Side-chain changes in a minibinder against an ImmA/IrrE family metallo-endopeptidase

The target is an ImmA/IrrE family metallo-endopeptidase from Bacillota.

Target sequence: MGDVLGYYNSYKRIHFIHINNSISDSLQKFVCAHELGHAILHHDANTPFLKKNTFYSTEKIEAEANAFAVELLIPDEVVYEYKDTSVTINEVAEIYGVPKEVSHLKLINM

Starting binder sequence: LKTVRIFVLKEDGITTLAIIKDEDISDDLITRAVAAIMDRVFNGEVPDGTLKPVTFTEEEINN

In silico complex, binder last:
């Protein structure tokens, strides 16, 4: 896959999520969650390939997939368990395999 | 009876999930089905080249 981390496509009503498996296990989980966001939210659209430089994307379709992934990997009950501690959202993200580049998306939804 | 079936293939540096669902399966059921297998797939519990279908029914997910 080169510098591609993952992508989504569909064929004959089958949803395919493709994940570069040479990256860390935690990053593979985020990539899977991101592409699942495309399968749920954008299944009829052409979706871009996920690359490390697209974590900062402001395109609506990518931002929605990143937000979907963050919500899946860090549910509200996880944040609630840490809310009375000194633990930051970046530290929670590291624990749950969410790249620090997108961890701020969880704070927006709080 | 509504089901979500997930096939996992690891080959040539790529892990592919093929998700096959009945019509009218809710987005929540699909999401919970994929979430249920993520740790197993990405913690190395699925050997390279293994196709391993996981089937979820509406009843199993809602329990």
């Amino acid at each position: 896959m080169g510098d591609v981390l993952g992508y989504y496509n569909s064929y004959k009503r089958i949803h395919f999520i493709h994940i570069n498996n040479s990256i860390s296990d935690s990053l593979q989980k985020f990539v899977c969650a991101h592409e699942l966001g495309h399968a749920i939210l954008h299944h009829d659209a052409n979706t871009p390939f996920l690359k490390k430089n697209t974590f900062y994307s402001t395109e609506k379709i990518e931002a929605e997939a990143n937000a979907f992934a963050v919500e899946l990997l860090i549910p509200d009950e996880v944040v609630y368990e840490y809310k009375d501690t000194s633990v930051t959202i970046n530290e929670v993200a590291e624990i749950y395999g969410v790249p620090k580049e997108v961890s701020h998306l969880k704070l927006i939804n709080m | 009876l509504k089901t979500v079936r997930i096939f996992v293939l690891k080959e040539d540096g790529i892990t592919t999930l093929a998700i096959i669902k009945d019509e009218d399966i809710s987005d929540d059921l699909i999401t919970r089905a994929v979430a249920a297998i993520m740790d197993r797939v990405f913690n190395g519990e699925v050997p390279d080249g293994t196709l391993k279908p996981v089937t979820f029914t509406e009843e199993e997910i809602n329990n």

Every structure and every effect on binding described here is predicted by computation rather than measured.

The first step changes the binder's isoleucine 20 to valine and aspartate 27 to alanine, and predicted affinity stays about the same. The smaller side chains keep their respective partners, target Ile14 and Ile40, which may explain the tolerance. Elsewhere, binder Glu23 settles against target Arg13, and binder Ile30 loses touch with target Ile40. The starting sequence remains the best design so far.

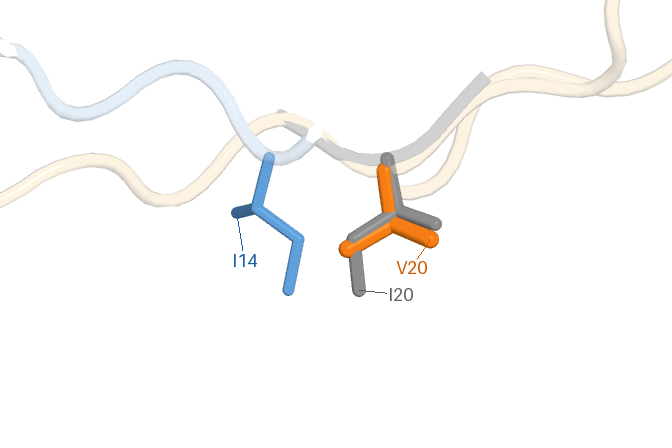
Isoleucine 20 to valine beside target Ile14, with the old side chain gray, the new one orange and the target blue. The close-ups each come from a single predicted structure, whose polar contacts are dashed; some don't hold up in repeat predictions, and the text doesn't count them.

Changing isoleucine 25 to threonine and lysine 52 to leucine has a neutral predicted effect. Neither position, one in a loop and one in the third strand, engages the target consistently before or after. The pair is not kept.

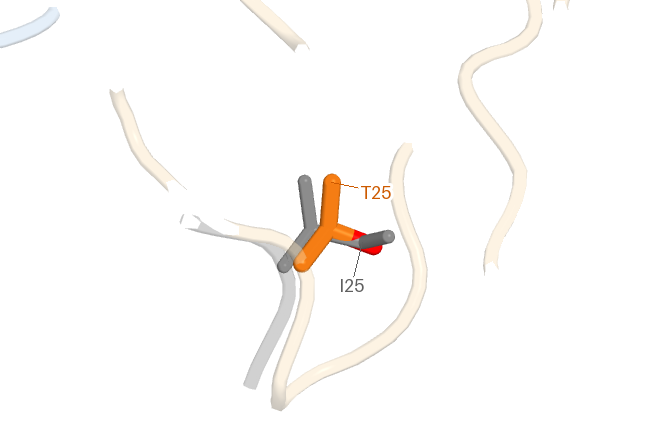
Isoleucine 25 to threonine, with no target residue close enough to draw.

Glutamate 59 to serine also leaves predicted binding essentially unchanged and is set aside. It removes a charge from the binder's second helix, where neither side chain makes lasting contact with the target.

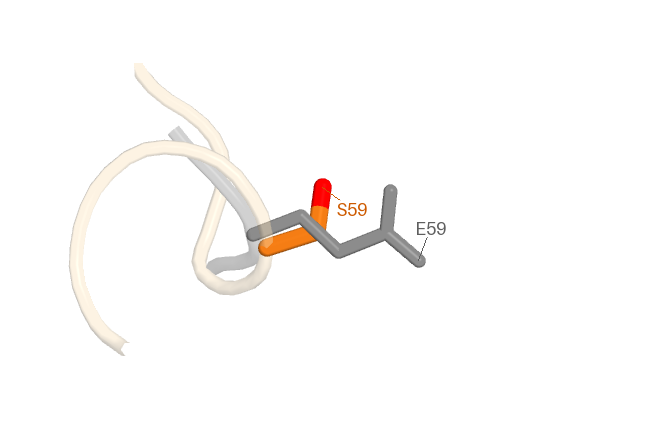
Glutamate 59 to serine, with no target residue nearby.

Isoleucine 37 to valine is predicted to strengthen binding. This first-helix position has no stable target partner in either form, but binder Met38 now meets target Ile19, and binder Phe42 trades target Cys32 for Asp25. Binder Ile30 loses its contact with target Ile40. The smaller side chain may act indirectly, letting the helix settle differently. Val37 is carried forward.

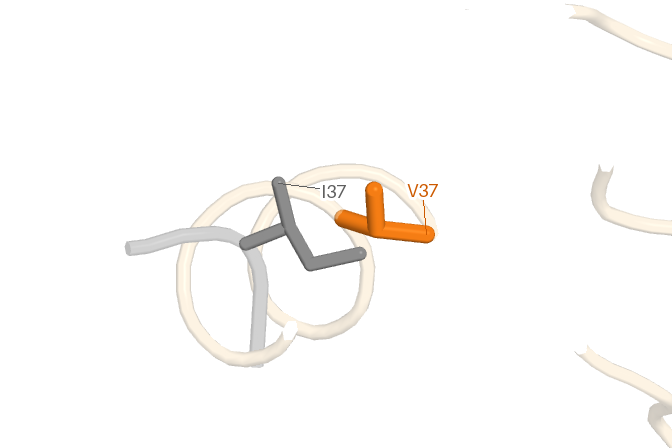
Isoleucine 37 to valine, with no target residue in drawing range.

With glycine 13 changed to tyrosine, predicted affinity is level with the best design so far. This loop residue keeps its hydrogen bond to the backbone of target Asn21, although a further bond to that residue disappears. The ring finds no lasting partner, and Gly13 stays.

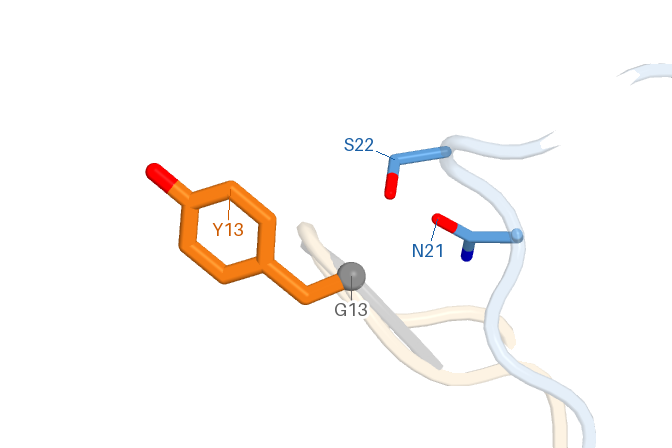
Glycine 13 to tyrosine near target Asn21 and Ser22.

Leucine 17 to lysine is predicted to weaken binding greatly. This residue of the binder's second strand still pairs through its backbone with target Ile17, and the lysine now reaches target Cys32. The likely cost is a charge placed in nonpolar surroundings with no salt bridge to compensate. Leu17 is retained.

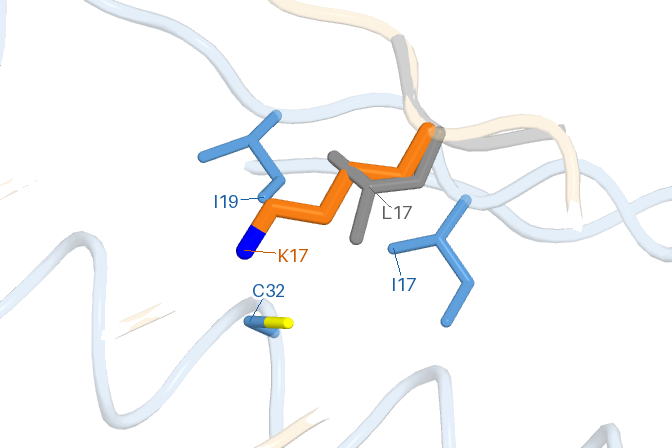
Leucine 17 to lysine among target Ile17, Ile19 and Cys32.

For proline 53 to glutamate, the predicted effect is positive. Neither residue holds a target contact from this third-strand position, and the backbones of binder Glu11, Gly13 and Ile14 lose hydrogen bonds to target Asn21, so the contacts do not explain the gain. Replacing proline restores a backbone amide hydrogen, which might suit the strand. Glu53 joins Val37 in the best design so far.

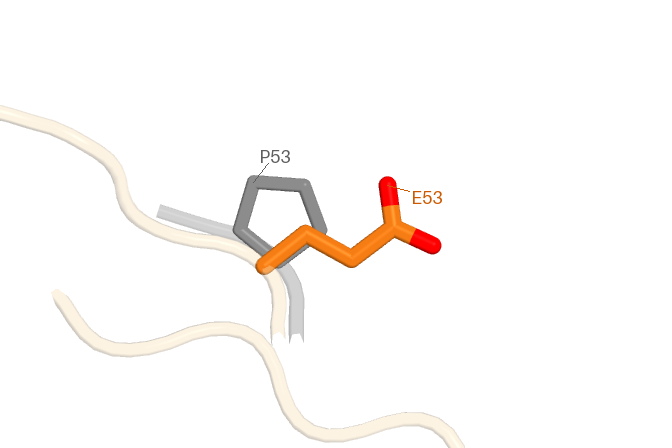
Proline 53 to glutamate, with no target residue close by.

Predicted affinity falls when threonine 16 changes to tryptophan. In the second strand, threonine both rests against target His18 and hydrogen-bonds to it, whereas tryptophan keeps only the packing. A new bond from the backbone of binder Ile14 to target Asn21 apparently cannot make up for the small polar side chain, so Thr16 stays.

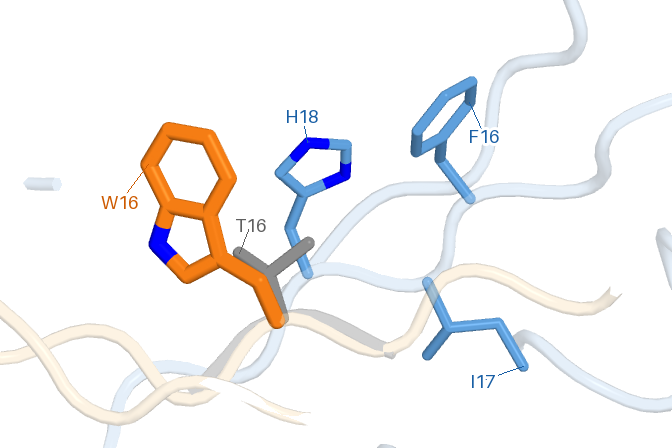
Threonine 16 to tryptophan beside target Phe16, Ile17 and His18.

Alanine 18 to valine, on the same strand, is predicted to impair binding and is dropped. Both side chains touch target Phe16, but binder Ile14 loses contact with target His18. The added branched bulk may disturb the close fit between the paired strands.

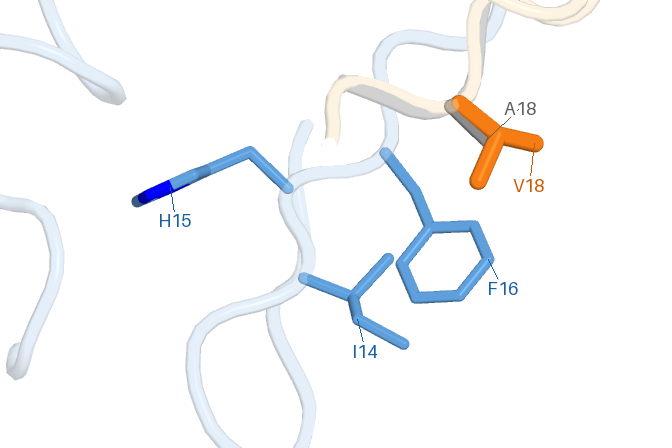
Alanine 18 to valine opposite target Ile14, His15 and Phe16.

The next step changes lysine 52 to isoleucine and isoleucine 61 to leucine, and predicted affinity rises. Neither the third-strand nor the second-helix position engages the target steadily, yet binder Thr16, Ala35 and Met38 gain contacts with target Phe16, Leu72 and Ala33, respectively. An adjustment within the binder's fold may seat it more snugly, though neither change can be credited alone. Both are carried forward.

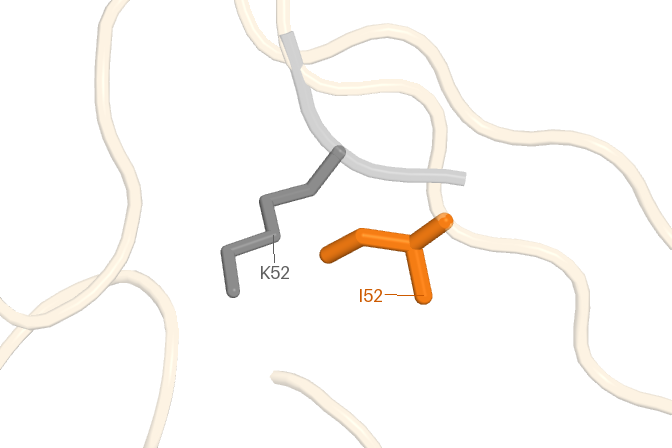
Lysine 52 to isoleucine, with the old binder laid onto the new pose and no target residue near enough to draw.

Threonine 15 to glutamate together with isoleucine 20 to leucine has a strongly negative predicted effect. Beforehand, binder Thr15 pairs with the backbone of target Ile19 and hydrogen-bonds to target Asn21, while binder Ile20 lies against target Ile14. The variant cannot be placed reliably, so its contacts are unknown. Both changes remove beta-branched residues, which favor strands, but either could be responsible. Neither is kept.

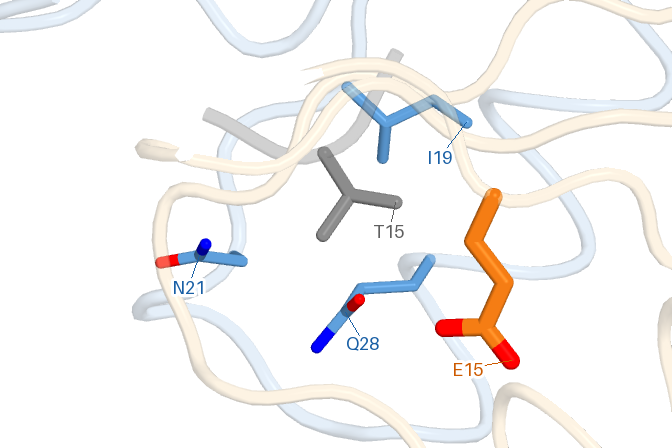
Threonine 15 to glutamate, laid onto the earlier design's pose near target Ile19, Asn21 and Gln28.

Valine 34 to isoleucine makes no appreciable difference to predicted binding. Either side chain reaches from the first helix to target Leu36. Binder Met38 exchanges target Ala33 for Leu73, and binder Ala35 loses target Leu72, suggesting that the extra carbon rearranges the nonpolar packing without improving it. Val34 remains.

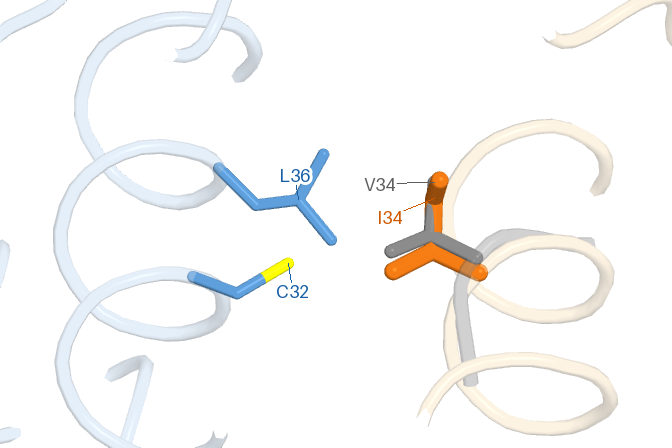
Valine 34 to isoleucine beside target Cys32 and Leu36.

Changing glycine 13 to glutamine makes predicted affinity fall sharply, and the change is discarded. Glycine bonds to the backbone of target Asn21, whereas the variant has no dependable bound arrangement. Because tyrosine is tolerated here in an earlier design, neither size nor a strict need for glycine accounts for the loss, and its cause stays unclear.

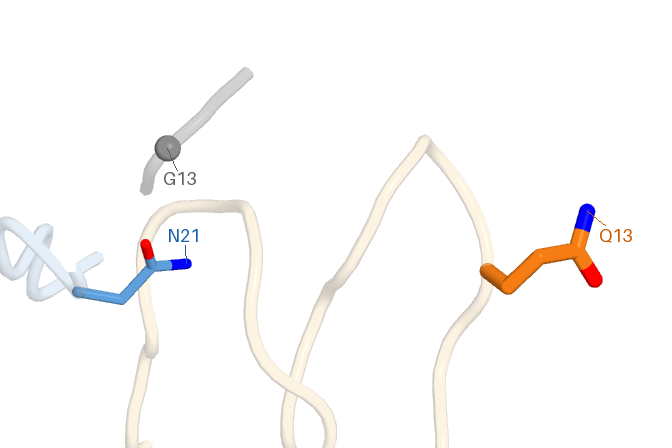
Glycine 13 to glutamine, laid onto the earlier design's pose beside target Asn21.

Leucine 17 to valine is predicted to leave binding about where it is. The backbone bond with target Ile17 persists, although binder Thr16 loses contact with target Phe16. Set against the lysine result, this suggests that nonpolar character matters more here than exact size. The best design so far keeps Leu17.

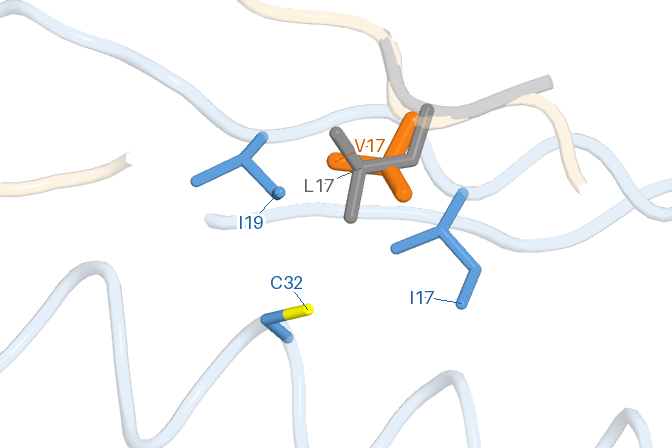
Leucine 17 to valine among target Ile17, Ile19 and Cys32.

Lysine 21 to histidine is predicted to weaken binding. In the loop after the second strand, lysine bonds backbone to backbone with target Arg13 and lies along target His15. Histidine replaces these contacts with a hydrogen bond to His15, while binder Thr16 and Met38 lose target Phe16 and Ala33, respectively. The end of the strand pairing may be loosening, and Lys21 is retained.

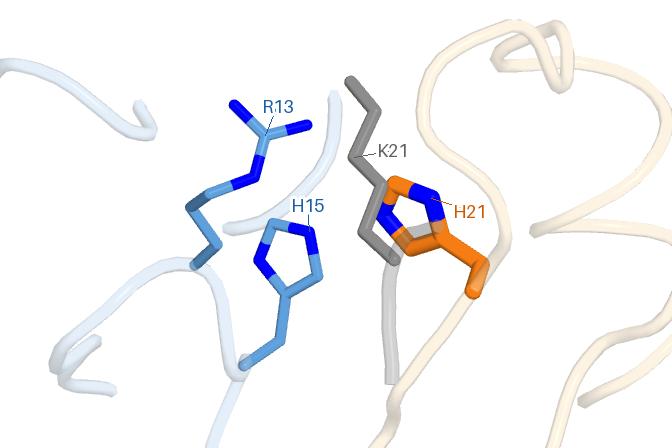
Lysine 21 to histidine near target Arg13 and His15.

Isoleucine 19 to aspartate is predicted to impair binding severely and is not adopted. The isoleucine pairs with the backbone of target His15 and leans on target Ile17, but the variant cannot be positioned with confidence. Aspartate is charged and a poor strand former, so it plausibly undermines both roles.

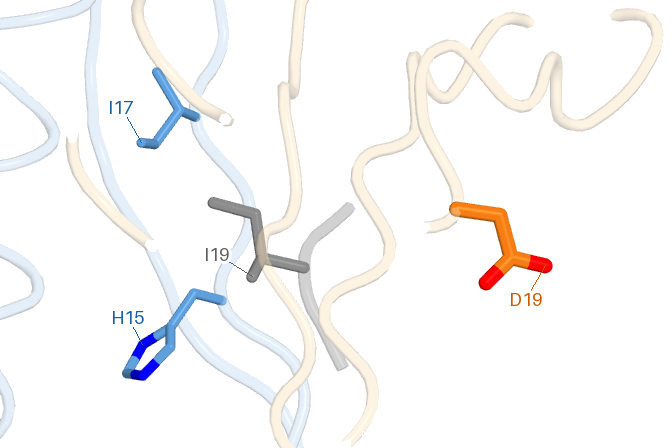
Isoleucine 19 to aspartate, laid onto the earlier design's pose beside target His15 and Ile17.

When threonine 16 changes to glutamate and phenylalanine 42 to tryptophan, predicted affinity falls steeply. Binder Glu16 loses the threonine's contacts with target Phe16 and His18. In the first helix, Trp42 keeps the phenylalanine's partners, target Ile19, Gln28, Lys29 and Cys32, adding contact with Asp25 and a hydrogen bond to Gln28. The binder also shifts: its Thr31 meets target Phe68 and Leu72, its Thr50 bonds to target Asn21 as Gly13 lets go, and its Ile14 leaves target Met1 and His18. Disrupted strand contacts are a plausible cause, but the effects of the two changes cannot be separated. Neither is kept.

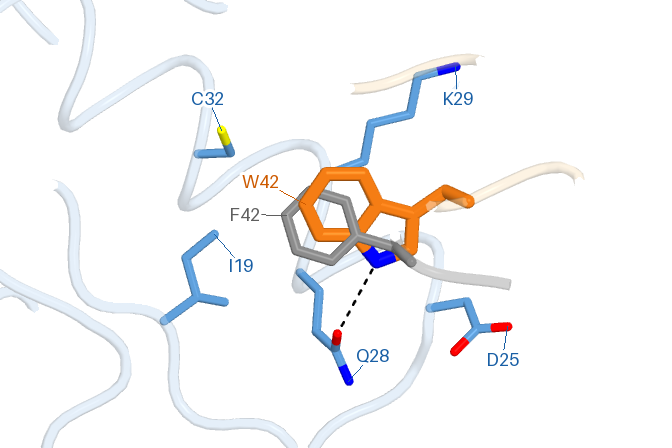
Phenylalanine 42 to tryptophan among target Ile19, Asp25, Gln28, Lys29 and Cys32.

The best design overall combines isoleucine 37 to valine, lysine 52 to isoleucine, proline 53 to glutamate and isoleucine 61 to leucine. It is predicted to bind far more strongly than the starting design, and its interface is modelled with confidence.

Final binder sequence: LKTVRIFVLKEDGITTLAIIKDEDISDDLITRAVAAVMDRVFNGEVPDGTLIEVTFTEEELNN

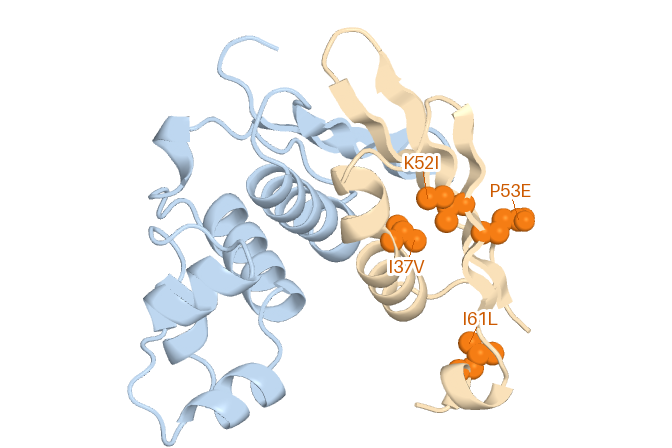
The final complex, with the target pale blue, the binder pale orange and the side chains that differ from the start as orange spheres.

The predictions favor a binder whose residues 13 to 21 pair through their backbone with the target stretch from Arg13 to Asn21. Along this binder segment they favor a small hydrogen-bonding threonine at 16, nonpolar leucine or valine at 17, compact alanine at 18, hydrophobic isoleucine at 19 and lysine at 21. Keeping Gly13, Thr15 and a beta-branched residue at 20 is the cautious choice.

The binder's first helix supplies the other main surface, with nonpolar Ile30, Val34, Ala35 and Met38 covering target Ile40, Leu36, Leu72, Cys32 and Ala33, and aromatic Phe42 lying beside target Ile19, Gln28, Lys29 and Cys32. Binder Glu23 and Asp39 form salt bridges with target Arg13 and Lys29, though no step tests them directly. The predictions disfavor lysine at binder position 17, aspartate at 19, added bulk at 16 or 18, glutamine at 13 and histidine at 21. They favor preserving the contacting residues and refining the positions behind them, where all the retained changes lie.